The target is a MADF domain-containing protein from Neoptera.

Target sequence: MEWSNETVLQFLDFYEQESLIWKPWLSDHKNRNLVFDAWKRIEKNMGGKYSVTELKKKKDSLMASFRACNNKVKESTKSGAGTEDIHI

Starting nanobody, numbered sequentially rather than by an antibody scheme: QVQLVETGGGLVQAGGSLRLSCAASGNTSGIFAMGWYRQAPGKQRELVAAILTRTMTNYADSVQGRFTISRDNAKNAVYLQMNSLTPEDTAVYFCNAEQLSSSNPDAVYDYWGQGTQVTVSS

The structures and binding effects described here may be plausible, but all are computed predictions and none is measured.

What is the outcome of the binder's CDR3 mutations E98Q and D110E for complex formation? It is predicted to be strongly favoured. E98 only grazes target S65 and F66, whereas neutral Q98 rests against F66 and C69. The longer E110 reaches target C69 and forms a salt bridge with K74, despite the like charge of nearby D85. The pose also shifts, bringing in binder framework residues Y37 and L47. Either mutation could be responsible, and both enter the working design, the basis for comparison.

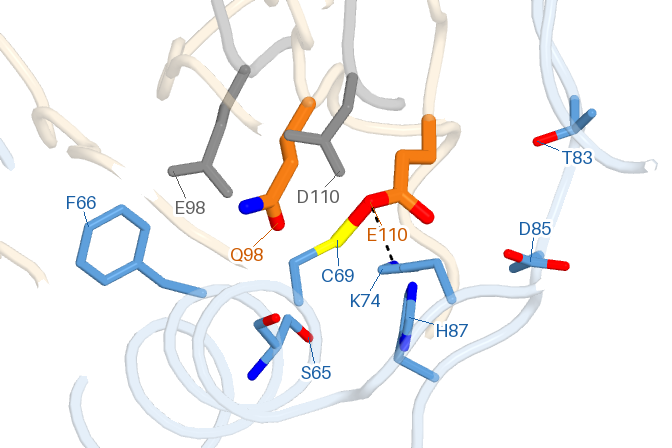
D110E and E98Q near target F66, C69, K74 and D85, with old side chains gray, new ones orange and target residues blue. Dashes in these pictures mark polar contacts in a single prediction; some don't hold up in repeat predictions, and the text doesn't count them.

True or false: V108S in CDR3 would boost affinity. False; predicted affinity goes down. V108 lies against target S65 and H87, while the smaller, polar serine keeps no stable contact. Losing that nonpolar surface is a likely cause, and V108 stays.

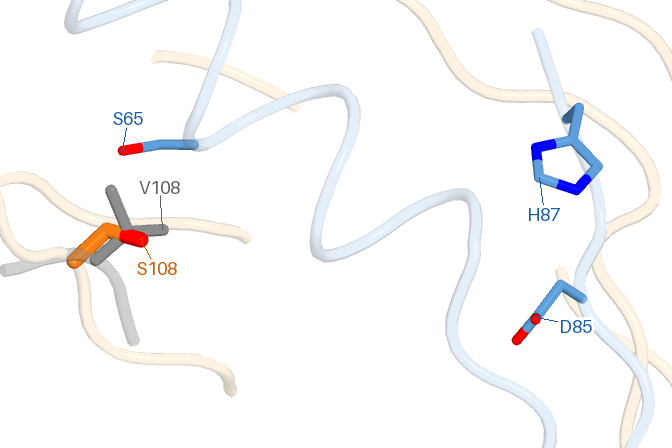
V108S beside target S65, D85 and H87.

How do F32Y and A33I in CDR1 change affinity? They are predicted to lower it sharply. Y32 meets target L12 just as phenylalanine does. I33 keeps alanine's contact with target F66 and adds S65, but in CDR2, binder R54 and T55 lose contacts with target E16. Crowding by isoleucine is one possibility, though this candidate cannot separate the two mutations. Neither is kept.

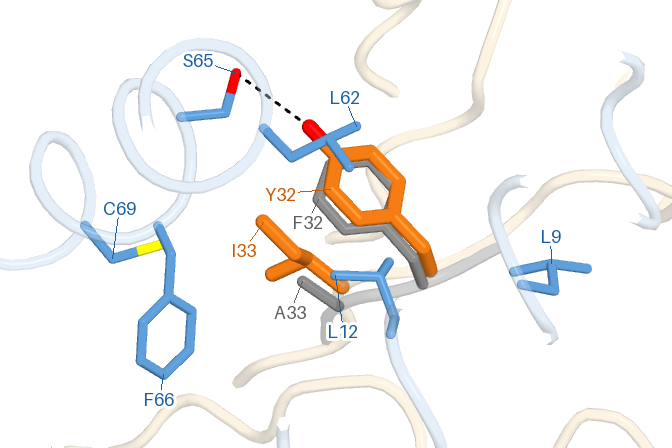
F32Y and A33I among target L12, L62, S65 and F66.

What does F32Y alone do to complex formation? It is predicted to leave it about the same. Either ring sits on target L12, and the added hydroxyl finds no partner. This points to A33I as the trouble in the previous pair. The working design is unchanged.

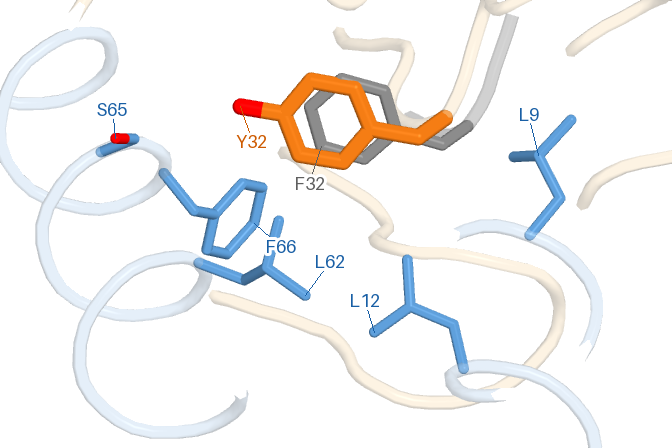
F32Y with target L9, L12, L62 and F66.

True or false: F32Y with S102N in CDR3 would boost affinity. False; predicted affinity stays roughly level. Y32 again contacts target L12. N102 makes a hydrogen bond to target N5, which serine only brushes, while binder V108 loses target S65. An exposed hydrogen bond often gains little because it replaces bonds to water. The pair is set aside.

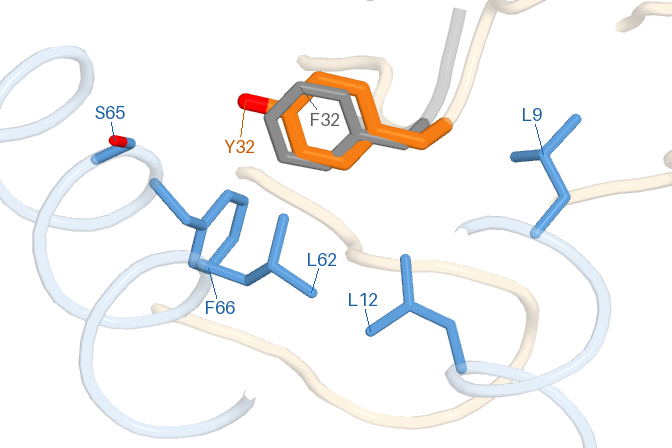
F32Y near target L12, L62 and S65.

How does Q98I in CDR3 change affinity? It is expected to raise it. Glutamine touches both F66 and C69 on a target helix, isoleucine only C69, and binder R54 gives up its salt bridge to target E16. The contacts alone therefore do not explain the gain, but a hydrocarbon side chain is plausibly easier to bury here than an amide. I98 joins the working design.

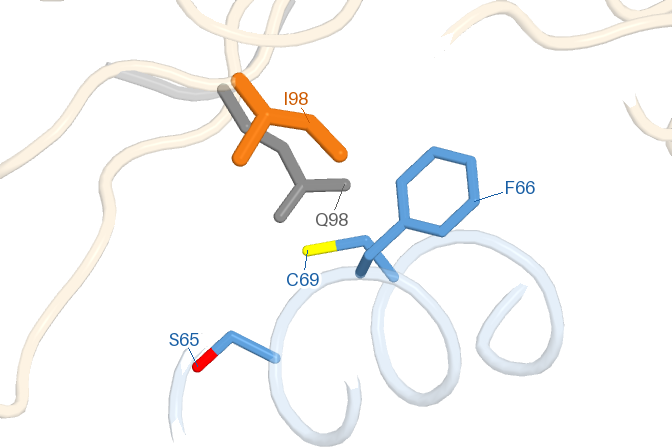
Q98I facing target S65, F66 and C69.

What is the outcome of A33I alone for complex formation? It is predicted to be strongly disfavoured. The branched CDR1 side chain touches target S65 as well as F66, but the pose shifts. Binder A50 moves from target F66 to C69, and binder T55 loses a hydrogen bond and its packing with target E16. The space over F66 seems too tight for isoleucine, so A33 remains.

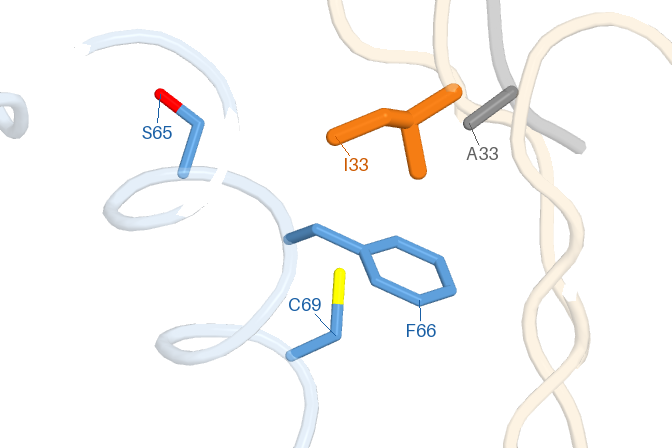
A33I against target S65, F66 and C69.

True or false: G30L in CDR1 with E110N in CDR3 would boost affinity. False; modelled affinity falls steeply. Like glycine, L30 scarcely reaches target L9. Neutral N110 exchanges glutamate's contact with target C69 and salt bridge to K72 for a contact with V73. In the shifted pose, binder Y37 and L100 also lose hydrogen bonds. The missing charge may matter, but so may replacing a flexible glycine. Both mutations are dropped.

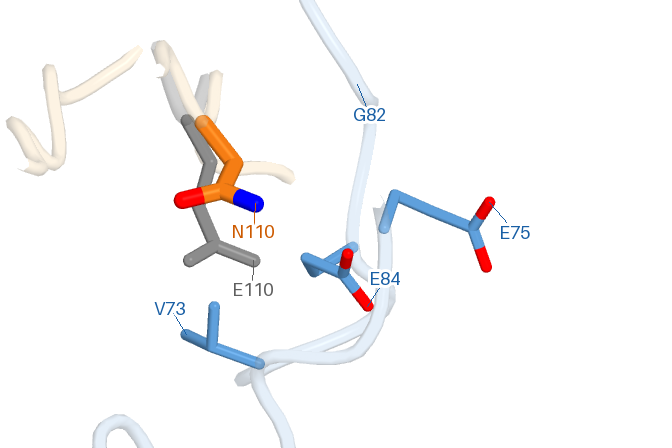
E110N near target V73, E75 and E84, with the old binder laid onto the new pose.

How does I98E, restoring the starting CDR3 residue, change affinity? It is predicted to lower it greatly. Glutamate still touches target C69, but the pose moves and binder E110 loses its own contact there. Burying a charge without a partner is costly, which would fit isoleucine outperforming both glutamate and glutamine. The working design keeps I98.

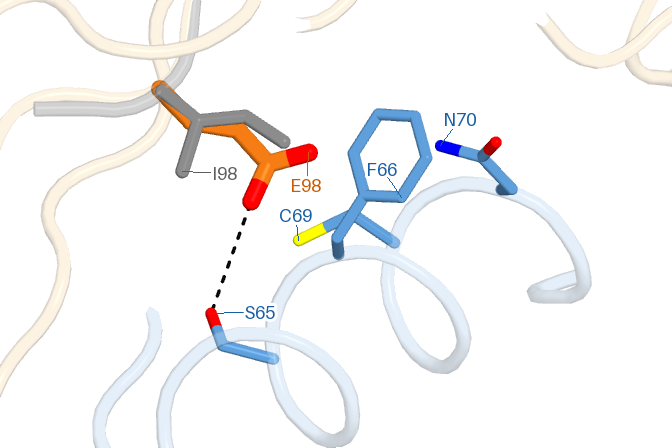
I98E next to target F66, C69 and N70.

What do L52M and T55V in CDR2 do to complex formation? They are predicted to disfavour it strongly. M52 retains leucine's contacts with target M63 and F66 and also meets L12. V55 lies against target E16 and W22 but loses threonine's hydrogen bonds to E16, although neighbouring binder backbone makes new ones. Removing the hydroxyl is a plausible cost, as is methionine's flexibility. Neither mutation carries forward.

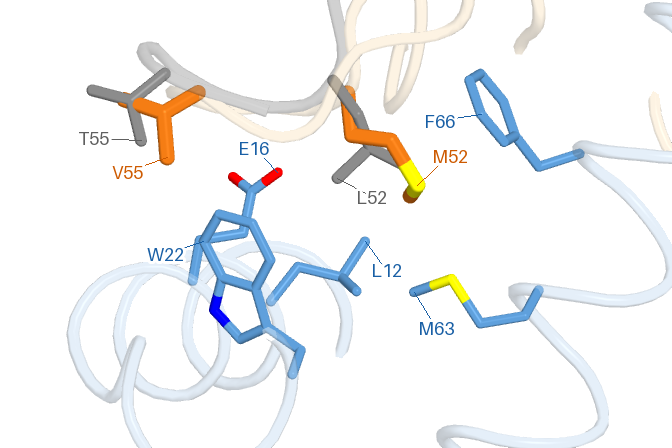
L52M and T55V with target L12, E16, W22, M63 and F66.

True or false: L52G and T55P at the same positions would boost affinity. False; the prediction is far worse, and no reliable binding arrangement emerges. New contacts thus cannot be assigned. Glycine removes the side chain that covers target M63 and F66, and proline lacks both the hydroxyl and the backbone NH that can donate hydrogen bonds to target E16. Either loss might suffice, and L52 and T55 stay.

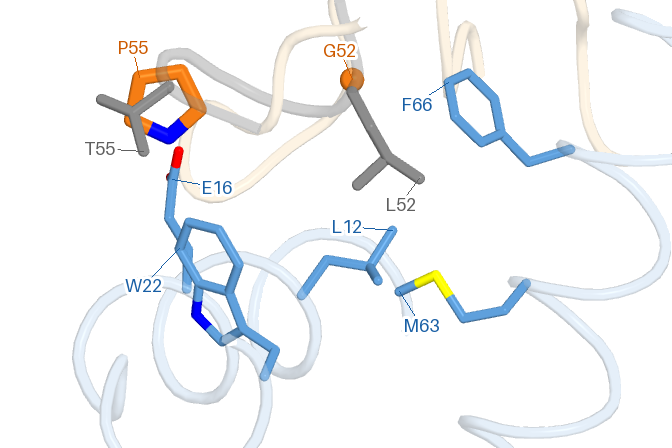
L52G and T55P laid onto the earlier design's pose, near target E16, M63 and F66.

How does F32L in CDR1 change affinity? The predicted drop is large. Leucine still touches target L12, so the contacts offer no clear explanation. Since tyrosine is tolerated, a broad aromatic ring may fill this site or support the loop in a way leucine cannot. The mutation is discarded.

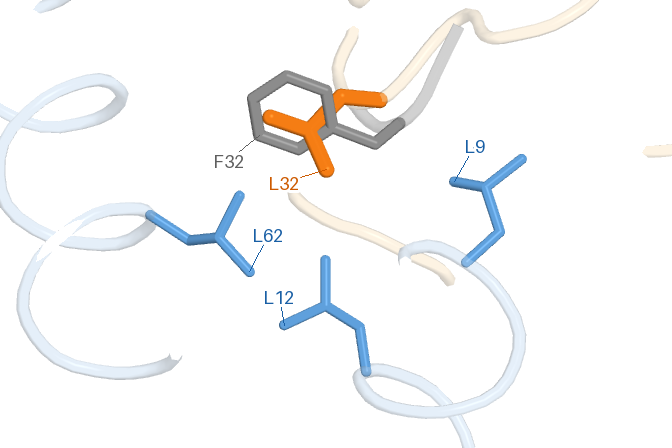
F32L beside target L9, L12 and L62.

What is the outcome of M56W in CDR2 and V108T in CDR3 for complex formation? It is predicted to be strongly disfavoured. Methionine fits against target Y15, E16 and W22; tryptophan keeps Y15 and E16 but trades W22 for M63, and the pose shifts. T108 makes only glancing contact, much like valine in this comparison. The rigid ring may fit poorly, though added polarity at 108 could contribute, as serine's result suggests. The working design takes neither.

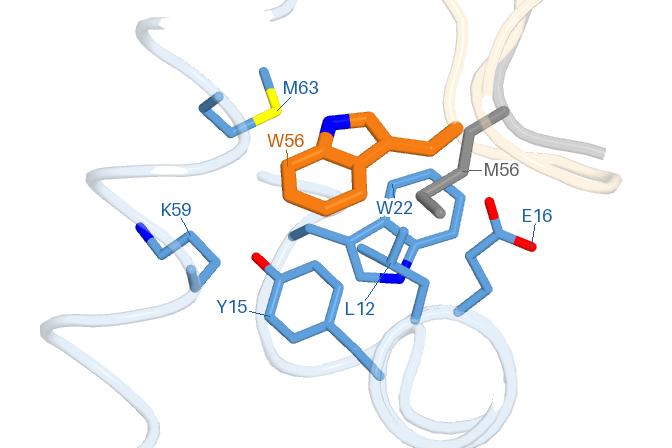
M56W among target Y15, E16, W22 and M63.

True or false: S102T and E110M in CDR3 would boost affinity. False; computed affinity declines. T102, like serine, hardly meets target N5. M110 contacts target C69, V73, E84 and I86 and pairs its backbone with E84, but the salt bridge to K72 is gone. As the pose changes, binder Y37 and L47 lose their hold on target C69 and N70. The new packing apparently fails to repay these losses, and the pair is left out.

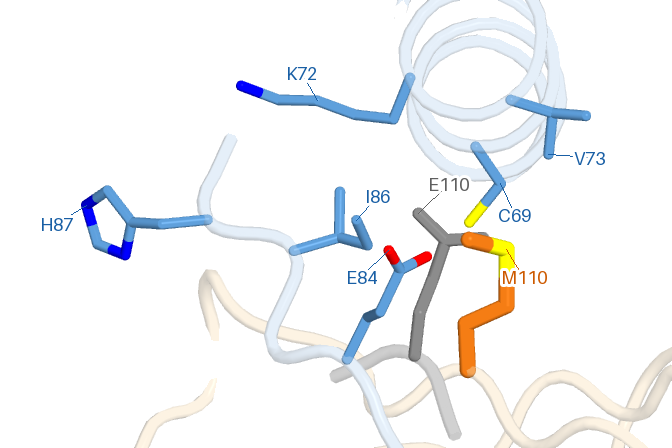
E110M with target C69, K72, V73, E84 and I86.

How do R54N in CDR2 and L100W in CDR3 change affinity? They are predicted to leave it essentially unchanged. N54 keeps the backbone hydrogen bond to target E16 and adds a hydrogen bond to D13. W100 retains target N5 and V8 and reaches W3, K58 and L62, but gives up L9 and leucine's backbone hydrogen bond to N5. Gains and losses may cancel, and the working design stands.

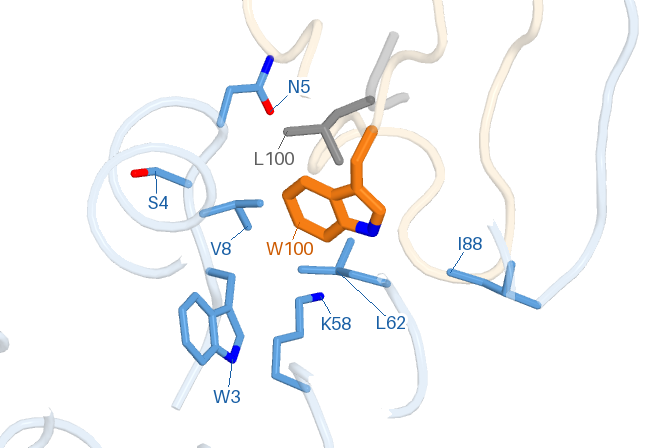
L100W near target W3, N5, V8, K58 and L62.

What do R54E in CDR2 and D106N in CDR3 do to complex formation? They are predicted to disfavour it. E54 loses arginine's backbone hydrogen bond to target E16 and settles on W22 in an altered pose. N106 just brushes target N5, where aspartate has no lasting contact. Repulsion between E54 and the target's acidic D13 and E16 is a reasonable, unisolated explanation. Neither mutation is retained.

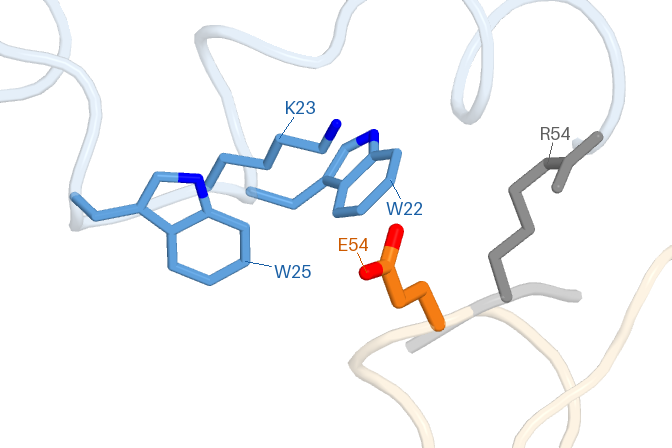
R54E near target W22, K23 and W25, with the old binder laid onto the new pose.

True or false: F32Y in CDR1 with R54T in CDR2 would boost affinity. True; predicted affinity goes up. Y32 keeps target L12 and now also rests on L62, hydrogen bonding to its backbone. T54 preserves the backbone hydrogen bond to target E16 and adds another through its hydroxyl. F32Y alone makes little difference in an earlier background, so the gain may come from T54 or from the combination. Both enter the working design.

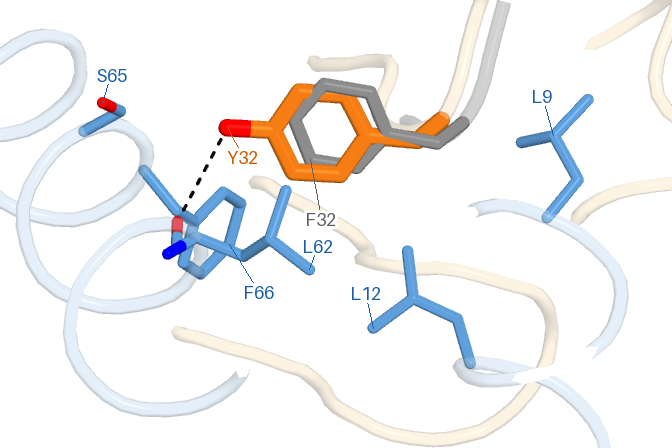
F32Y with target L12, L62, S65 and F66.

How does T54H in CDR2 change affinity? It is expected to lower it substantially. Histidine keeps the backbone bond to target E16, but its ring packs against and hydrogen bonds to D13 in place of threonine's side-chain bond to E16. Binder T55 stops packing on E16, and framework K75 loses its salt bridge to D13. The ring seems to disturb this polar network, so T54 stays.

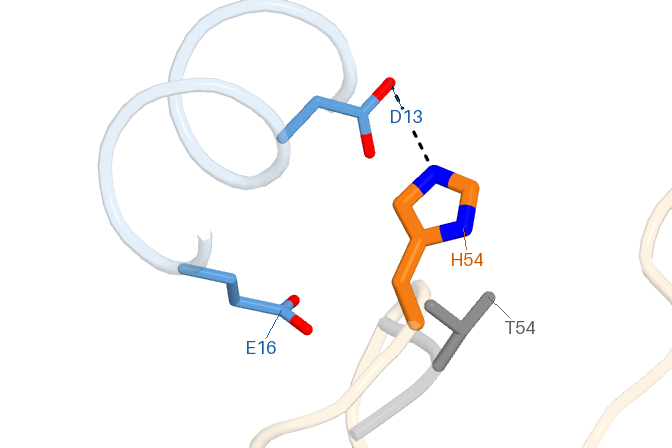
T54H beside target D13 and E16.

What is the outcome of Y109R and E110W in CDR3 for complex formation? It is predicted to be strongly disfavoured. R109 swaps tyrosine's contact with target E84 for a salt bridge to D85. W110 spreads over target A68, C69, K72 and I86 but forfeits the salt bridges to K72 and K74, while binder Q44 and R45 lose packing against that target loop. Glutamate may help anchor the loop, although the two mutations cannot be separated. Neither is adopted.

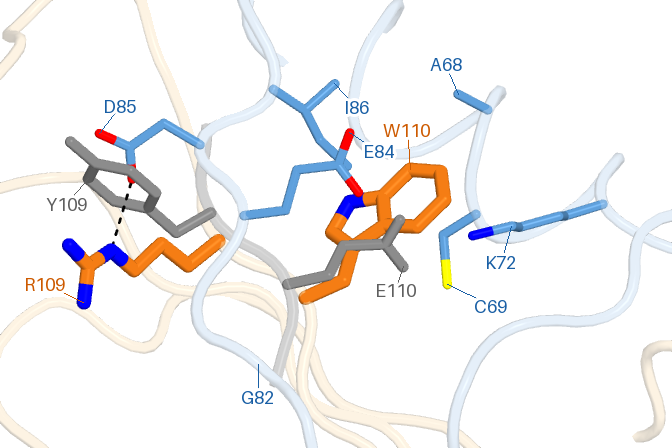
E110W and Y109R among target C69, K72, E84, D85 and I86.

The best design overall carries F32Y, R54T, E98I and D110E. It is predicted to bind far better than the starting nanobody, with a confidently modelled interface.

Final sequence: QVQLVETGGGLVQAGGSLRLSCAASGNTSGIYAMGWYRQAPGKQRELVAAILTTTMTNYADSVQGRFTISRDNAKNAVYLQMNSLTPEDTAVYFCNAIQLSSSNPDAVYEYWGQGTQVTVSS

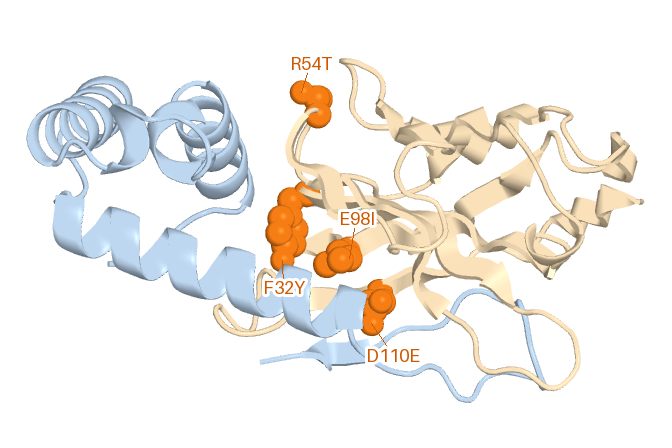
The final complex, with the target pale blue, the binder pale orange and side chains that differ from the start as orange spheres.

On the target's helical surface formed by L12, L62, M63, F66 and C69, the predictions favour closely fitted nonpolar residues. That means an aromatic ring at binder position 32, a small alanine at 33 and isoleucine at 98, with the original L52 spanning L12, M63 and F66. Leucine at 32, extra bulk at 33 and an acid at 98 each carry a large predicted penalty.

Around target E16, the predictions favour small hydrogen-bond donors, with binder T53, T54 and T55 gathered on the acid and M56 lying against target Y15 and W22. Histidine at 54 is best avoided, and paired mutations also caution against glutamate at 54, loss of the hydroxyl at 55 and tryptophan at 56.

In CDR3, the favoured design keeps L100 on target N5, V8 and L9, valine rather than serine at 108, and E110 beside target K72 and K74. Every candidate replacing that glutamate is predicted to bind less well, though each carries a second mutation. Across this interface, the predictions favour suitable size and charge over simply touching more of the target.